Side-chain replacements in a minibinder against an ATP-binding cassette protein

A phenylalanine on one of the target's strands lay in the midst of the binding site, touched by the strand and both helices of a 69-residue minibinder. The target was an ATP-binding cassette domain-containing protein from Actinomycetes, possibly a single domain of it.

Target sequence: ARGGRPAQGLRSHIGMVLQDTWLFGGTIAENISYGAPAGTSMDRIVEAARATHVDRFVRTLPDGYDTVIDDEGSNVSVGEKQLITIARAFLAEPEILVLDEATSSVDTRTEVLIQQAMGRLRTGRTSFVIAHRLSTIRDADVILVMESGRIVEQGTHDGLLAAQGAYARLYEAQFAEPVAEQA

Starting binder: QNYDTMIMKIHPPGGPSSEEEIREAFKEALKILKKAVEELEEEDDDGEESRRRKRFLKRFISALEQALQ

A model of the two together, with the target as the first chain:
């Protein structure tokens, strides 16, 4: 009955939430507790699910946390899969996080929930966040600009803008909205 | 999905810090990342997803090493 479950948790030291969300054939509870110590209580699983907006949709399912996610994932949406993956990282309490803010193929309301969940996940630990929303980058302690796998710039938002290099180009392309064709 | 050109934000656990505290955060992150890559390479999982994750992590390690010196 547990043949589809991985032998042990992956990335227990690193929480990785990248564009590729994956779940294995098993219950929602099993997917959330992946990477957590054996014997992790249901109360802790629910707490992580509440913190990351998973609990709300799980409560709408007939089987709740015992709902079995099939190999096709047809019984959860792309956004719900992402939220479950974030809950997994939240419960695992990793030493560092690598997060991608990209939320393509997700509606606006679910996108907000995902961003809130990622924000909660980052609290109290070092995180490296791949930025796709330059509007959130202004508060970053350190920004790295990578091109072709190399760091070409490093600094603060204000410093990198003043330098007028790669960051400034990317920032202006993302935030300098095209001149609206004024009538 | 293309991680060759990207902007990353770094958030140390204690908030904004001196250059020395940021360097220490990078050093600690490198130790953890290298251990994770070793564990992934020891697993018998040659799927496309596993290769993509390993490639990303290895590039990230190289970039952090470059940033330290």
């Amino acid at each position: 009955a547990r043949g589809g479950r991985p032998a042990q948790g992956l990335r227990s030291h690193i929480g990785m939430v990248l564009q590729d969300t994956w779940l294995f054939g098993g219950t929602i509870a099993e997917n959330i507790s992946y990477g957590a110590p054996a014997g992790t209580s249901m109360d802790r699983i629910v707490e992580a699910a509440r913190a990351t907006h998973v609990d709300r949709f799980v409560r709408t399912l007939p089987d709740g946390y015992d709902t079995v996610i099939d190999d096709e994932g047809s019984n959860v949406s792309v956004g719900e899969k992402q939220l479950i993956t974030i809950a997994r990282a939240f419960l695992a309490e990793p030493e560092i996080l690598v997060l991608d803010e990209a939320t393509s193929s997700v509606d606006t309301r679910t996108e907000v929930l995902i961003q809130q969940a990622m924000g909660r996940l980052r609290t109290g630990r070092t995180s490296f966040v791949i930025a796709h929303r330059l509007s959130t980058i202004r508060d970053a302690d350190v920004i790295l600009v990578m091109e072709s796998g190399r760091i070409v710039e490093q600094g603060t938002h204000d410093g990198l803008l003043a330098a007028q290099g790669a960051y400034a180009r990317l920032y202006e392309a993302q935030f300098a909205e095209p001149v609206a064709e004024q009538a | 999905q293309n991680y060759d050109t990207m902007i990353m934000k770094i958030h140390p656990p204690g908030g904004p810090s001196s250059e020395e505290e940021i360097r220490e955060a990078f050093k600690e992150a490198l130790k953890i990342l290298k251990k994770a890559v070793e564990e992934l390479e020891e697993e018998d999982d040659d799927g496309e997803e596993s290769r993509r994750r390993k490639r990303f992590l290895k590039r990230f390690i190289s970039a952090l090493e470059q940033a330290l010196q």

All structures and binding outcomes here were predicted by computer, and none was measured.

That phenylalanine, Phe128, belonged to a hydrophobic surface, beside which the binder's strand formed backbone hydrogen bonds with target segments Ser127–Ala131 and Val142–Met146. Every replacement was made in the binder, and each mutant was compared with the parent sequence, meaning the best design up to that point.

1. Y3I with P12A was inferior by the score. In the binder's opening loop, Tyr3 had hydrogen-bonded to target Asp100 and rested against Ile130, whereas isoleucine found no lasting partner. Ala12, just past the strand, gained a backbone hydrogen bond to target Asp141. The effects of the two replacements could not be separated.

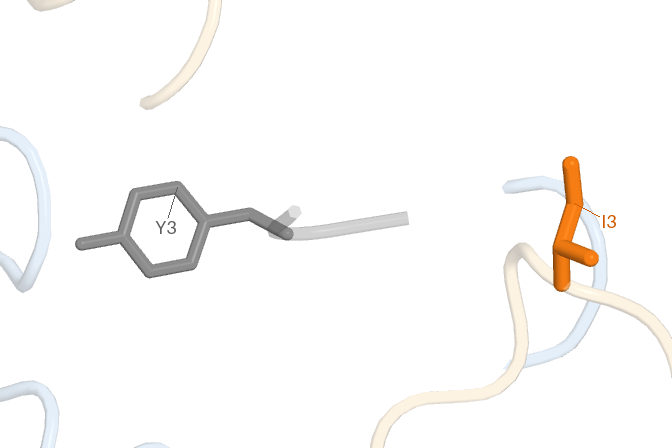
Y3I with the old binder laid onto the new pose, old side chain gray and new orange; target residues, blue in close-ups, were too distant to draw. Throughout, dashed lines are the polar contacts of just the one model drawn; the discussion ignores those that don't recur across predictions.

2. F60N, in the second helix, was predicted to impair binding. Phe60 had lain against target Phe128, while asparagine only grazed Val98, Phe128 and Ile130. A small polar amide was probably a poor cover for this greasy patch. Binder Tyr3 also traded its partners for others.

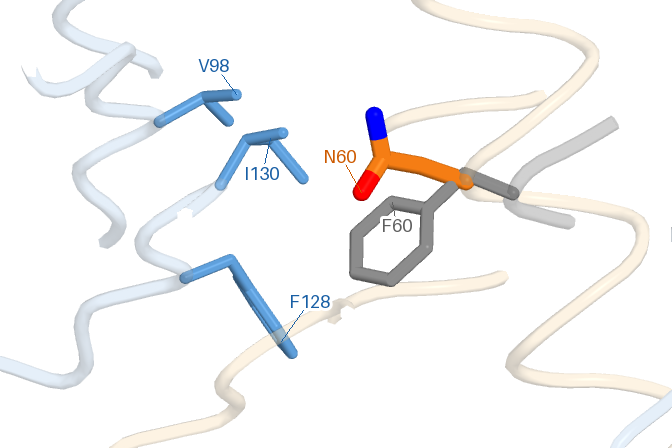
F60N with target Val98, Phe128 and Ile130.

3. T5D left the score essentially unchanged. At the start of the binder's strand, aspartate turned threonine's faint contact with target Ser148 into a hydrogen bond to its backbone. That bond may only have repaid the cost of displacing water.

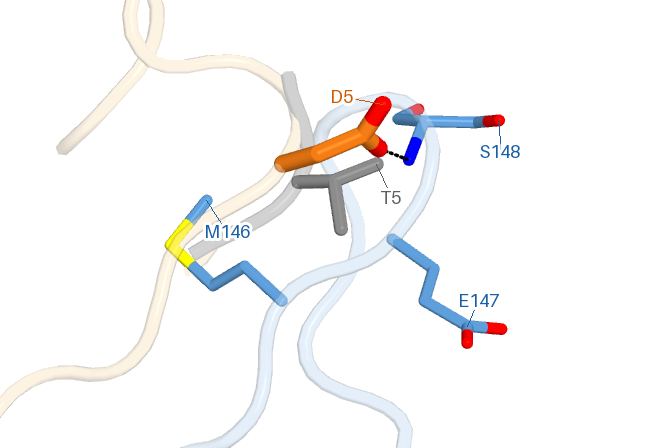
T5D beside target Met146, Glu147 and Ser148.

4. Y3P scored as inferior to the parent sequence. Proline kept neither the tyrosine's hydrogen bond to target Asp100 nor its contact with Ile130. Together with the first mutant, this suggested that the tyrosine was useful in the starting design, although proline could also have strained the loop.

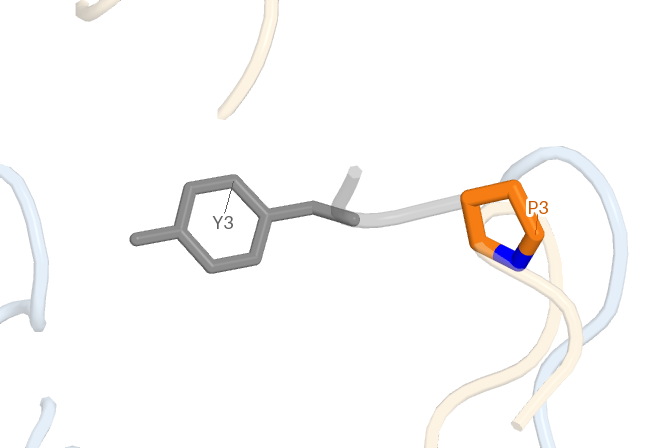
Y3P with the old binder laid onto the new pose and no target residue near enough to draw.

5. R53Y made no appreciable difference to predicted binding. Arg53, in the second helix, had sat near the like charge of target Arg11, and tyrosine instead leaned on Leu10 and Met16. These seemingly favorable changes did not explain the flat result.

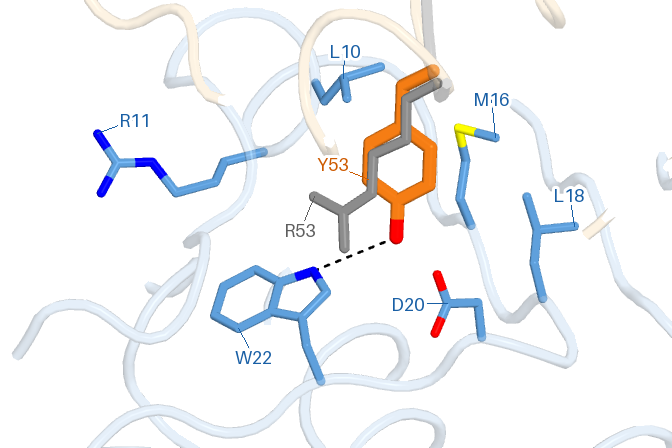
R53Y among target Leu10, Arg11, Met16, Leu18, Asp20 and Trp22.

6. K35I scored level with the parent sequence. Isoleucine in the first helix settled against target His13, which lysine had only brushed. Binder Leu33 meanwhile lost touch with target Ile96, perhaps cancelling any gain.

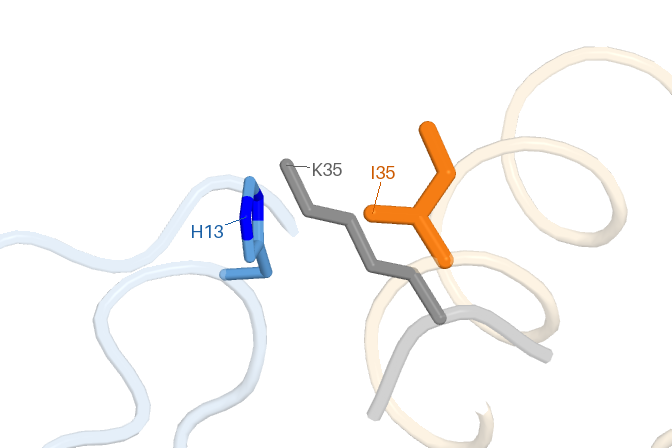
K35I next to target His13.

7. Together, P12S and G15Y were predicted to impair binding. Both positions, in the loop after the strand, had been in marginal contact with target Asp141. Ser12 now made a backbone hydrogen bond to it and Tyr15 lay against it. The added contacts did not account for the decline; losing proline or glycine might have disturbed the loop's shape.

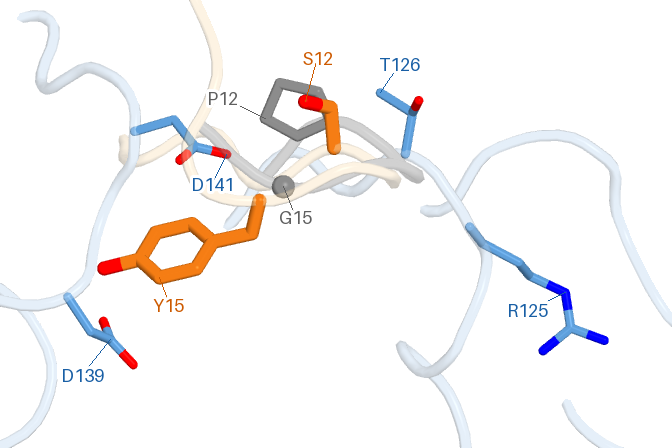
P12S and G15Y with target Arg125, Thr126, Asp139 and Asp141.

8. The mutant carrying L64T and Q66N was far inferior by the score. Near the end of the second helix, threonine gave up leucine's contact with target Phe128, while Asn66 gained hydrogen bonds to target Arg150 and the Ile151 backbone, which glutamine had scarcely reached. Lost hydrophobic packing was a plausible cause, but both new residues also suit helices less well, and neither was tested alone.

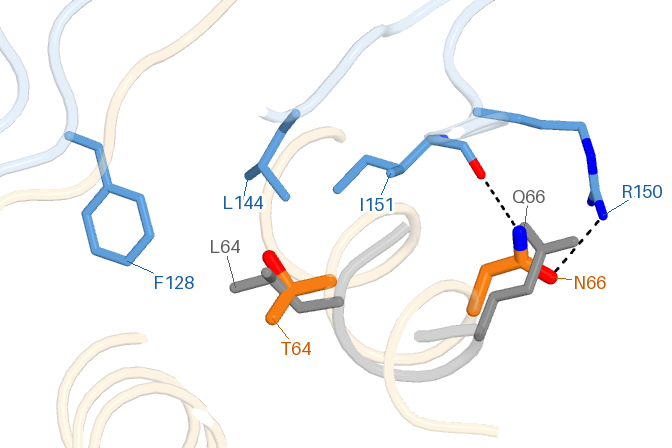
Q66N and L64T with target Phe128, Leu144, Arg150 and Ile151.

9. E49R with S62N, both in the second helix, was predicted to improve binding. Glu49 had been close to the negative charge of target Asp20; arginine removed that pairing and lay against Trp22. Asn62 lightly touched target Gly149, where serine had had no steady partner. Relief of repulsion seemed a reasonable explanation, though neither replacement was isolated. Both were carried forward.

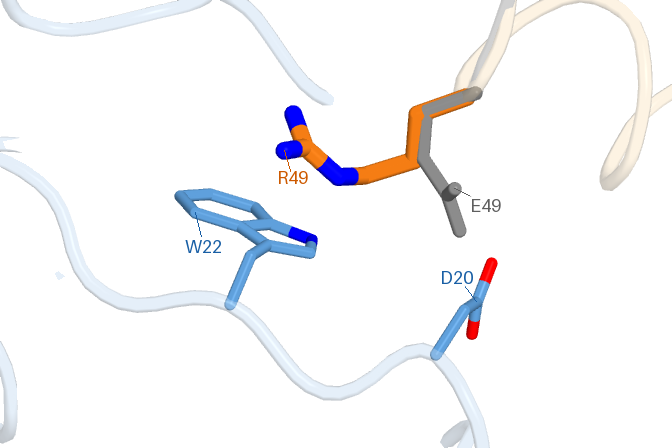
E49R beside target Asp20 and Trp22.

10. By the score, A25V was superior, and it joined the parent sequence. Ala25 in the first helix had skimmed target Thr126, and valine also reached Phe128, though only just. The larger side chain may have filled a little spare room, but such light contacts did not settle the reason.

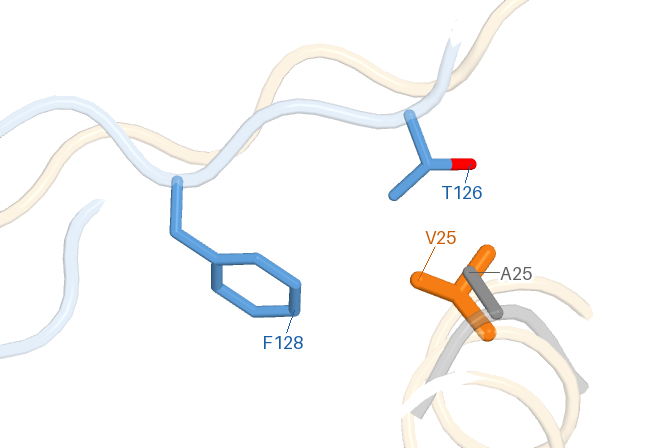
A25V near target Thr126 and Phe128.

11. P12L was predicted to improve binding and was kept. Proline by now rested on target Asp141; leucine preserved that contact and added a backbone hydrogen bond, plausibly through the amide hydrogen that proline lacks. Binder Ile10 also gained a backbone bond to Asp141, while binder Tyr3 lost contacts, including its bond to target Asp100. Alanine and serine at position 12 had bonded to Asp141 too, in inferior double mutants, so leucine's bulk or the differing replacements elsewhere may have mattered.

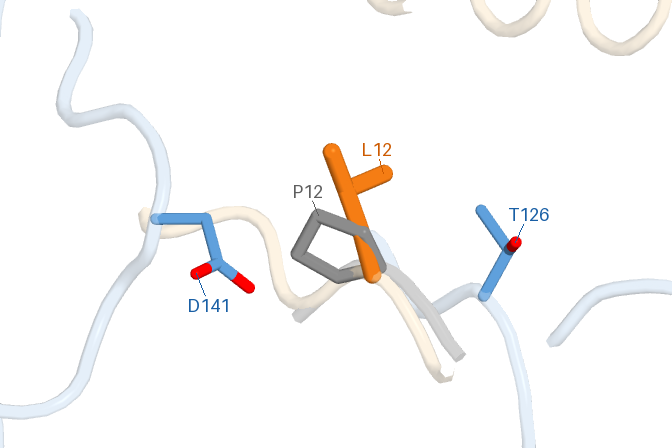
P12L with target Thr126 and Asp141.

12. D4S was neutral by the score. In the opening loop, Asp4 had shared a backbone hydrogen bond with target Ser148, which serine merely brushed. Either the bond mattered little or new contacts elsewhere, such as binder His11 with target Ala140, made up for it.

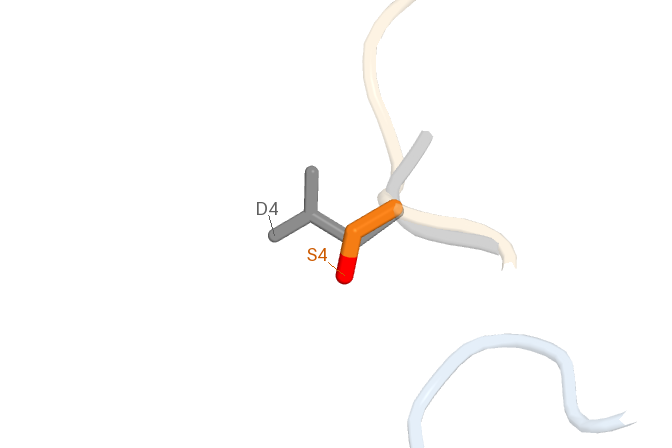
D4S, with no target residue close enough to draw.

13. Predicted binding held steady with M8I. This strand position kept its backbone bond to target Leu144 but lost methionine's side-chain contacts with Phe128 and Leu144. The backbone pairing appeared to matter more than the choice between these hydrophobic residues.

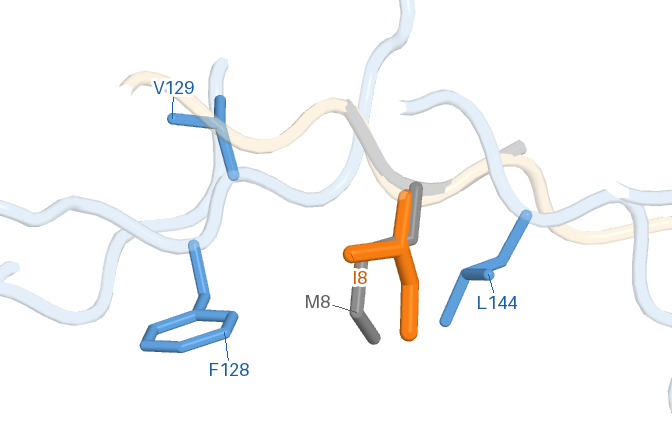
M8I with target Phe128, Val129 and Leu144.

14. Combining M8I with I32A gave a mutant inferior by the score. Ile8 kept the backbone bond and this time pressed against target Phe128, Ile130, Leu144 and Met146. In the first helix, position 32 exchanged target Ile96 for Ile14, and binder Leu33 lost Ile96 as well. Since M8I alone had been neutral, I32A was the likely cause, perhaps by uncovering Ile96.

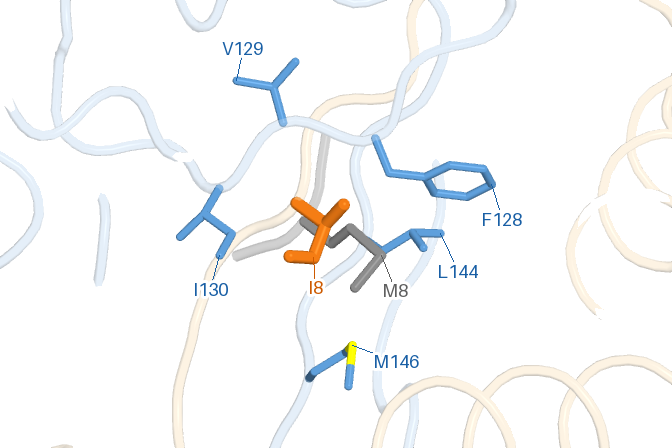
M8I in the double mutant, with target Phe128, Val129, Ile130, Leu144 and Met146.

15. K9G with F56L was predicted to impair binding. From the strand, Lys9 had formed a salt bridge with target Glu101, a hydrogen bond to Thr136 and nonpolar contacts; glycine retained only the backbone bond to Val129. In the second helix, Phe56 had spread across a patch including target Met16 and Val98, of which leucine reached just Leu18 and Ile130. Either loss could have been responsible.

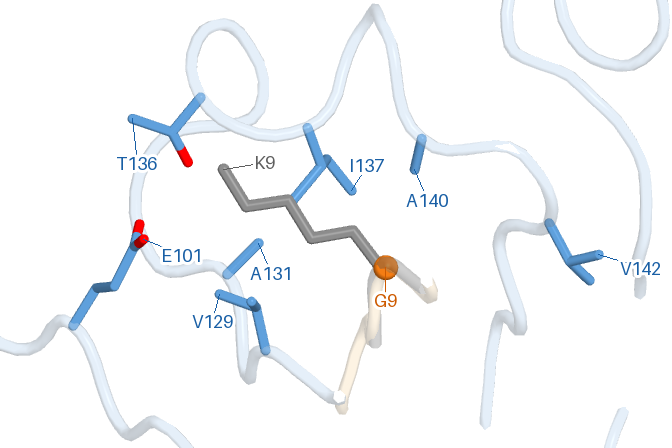
K9G among target Glu101, Val129, Ala131, Thr136, Ile137, Ala140 and Val142.

16. P13G with F60A was far inferior to the parent sequence by the score. Loop residue Pro13 had nestled against target Gly124, Arg125 and Thr126, which glycine hardly touched. Ala60 lost the phenylalanine's hold on target Val98, Phe128 and Ile130. This agreed with F60N, although a looser loop may have added to the penalty.

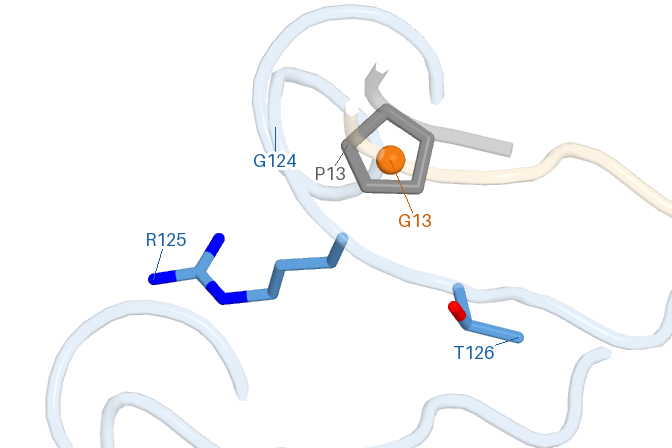
P13G beside target Gly124, Arg125 and Thr126.

17. E28K neither improved nor impaired predicted binding. Glu28 in the first helix had had no stable partner on the target, while lysine formed a salt bridge with target Glu95. Such pairs often yield little when water competes for both charges, as may have happened here.

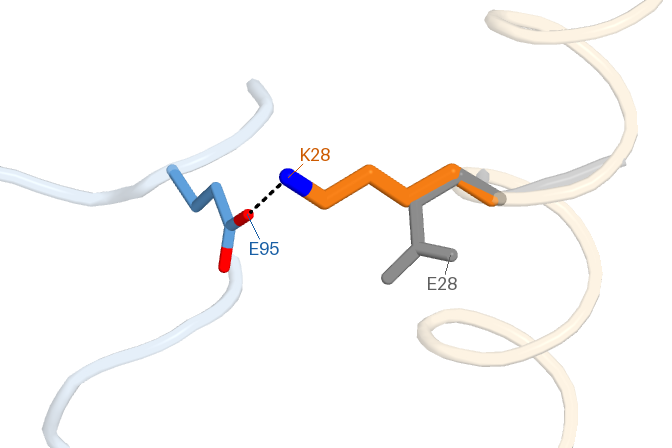
E28K with target Glu95.

18. A29S scored on a par with the parent sequence. Serine sat against target Phe128 as alanine had, suggesting that this first-helix position tolerated a small side chain even with a hydroxyl.

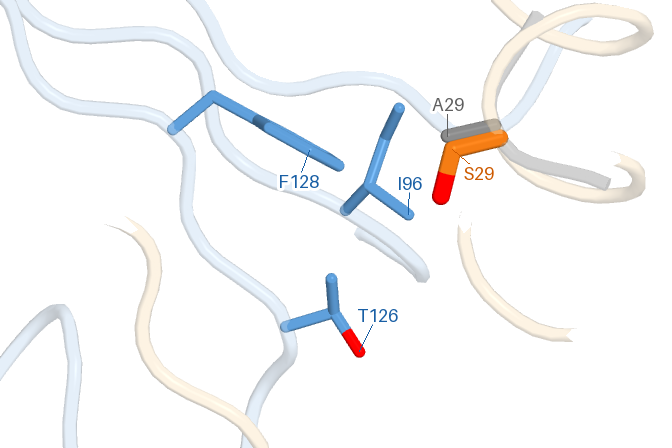
A29S near target Ile96, Thr126 and Phe128.

The best design overall was mutant 11, which carried P12L, A25V, E49R and S62N and was far superior to the start by the score.

Final binder: QNYDTMIMKIHLPGGPSSEEEIREVFKEALKILKKAVEELEEEDDDGERSRRRKRFLKRFINALEQALQ

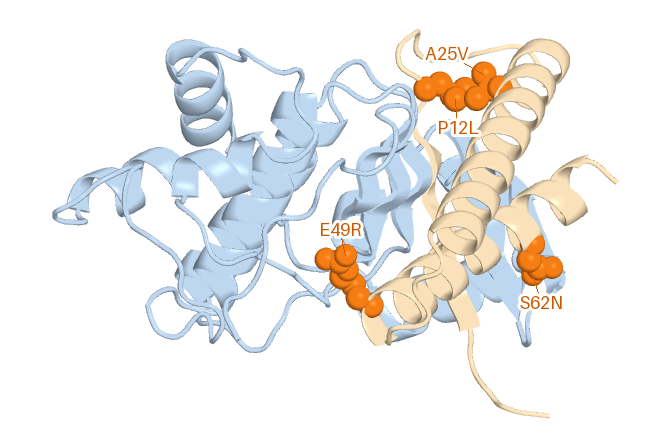
The final complex, with the target pale blue, the binder pale orange and side chains that differed from the start as orange spheres.

The predictions favored a binder whose strand, from Met6 to His11, paired with the target's backbone, with Leu12 extending the bonding to target Asp141. They also favored broad hydrophobic cover around target Phe128, with the aromatic Phe60 on that patch and valine rather than alanine at binder position 25. Double mutants lent less direct support to bulky nonpolar side chains at binder positions 32, 56 and 64, to Lys9 opposite target Glu101, to Pro13 in the loop, and to Arg49, tested with Asn62, in place of an acid near target Asp20.

The changes to avoid, by these predictions, were shrinking the large hydrophobic side chains or making them polar. Replacing binder Tyr3 was also disfavored in the starting design, although it had no steady contact in the final one. The replacements tried at binder positions 4, 8 and 29 were tolerated singly, and extra contacts from positions 5, 28, 35 and 53 brought no predicted gain.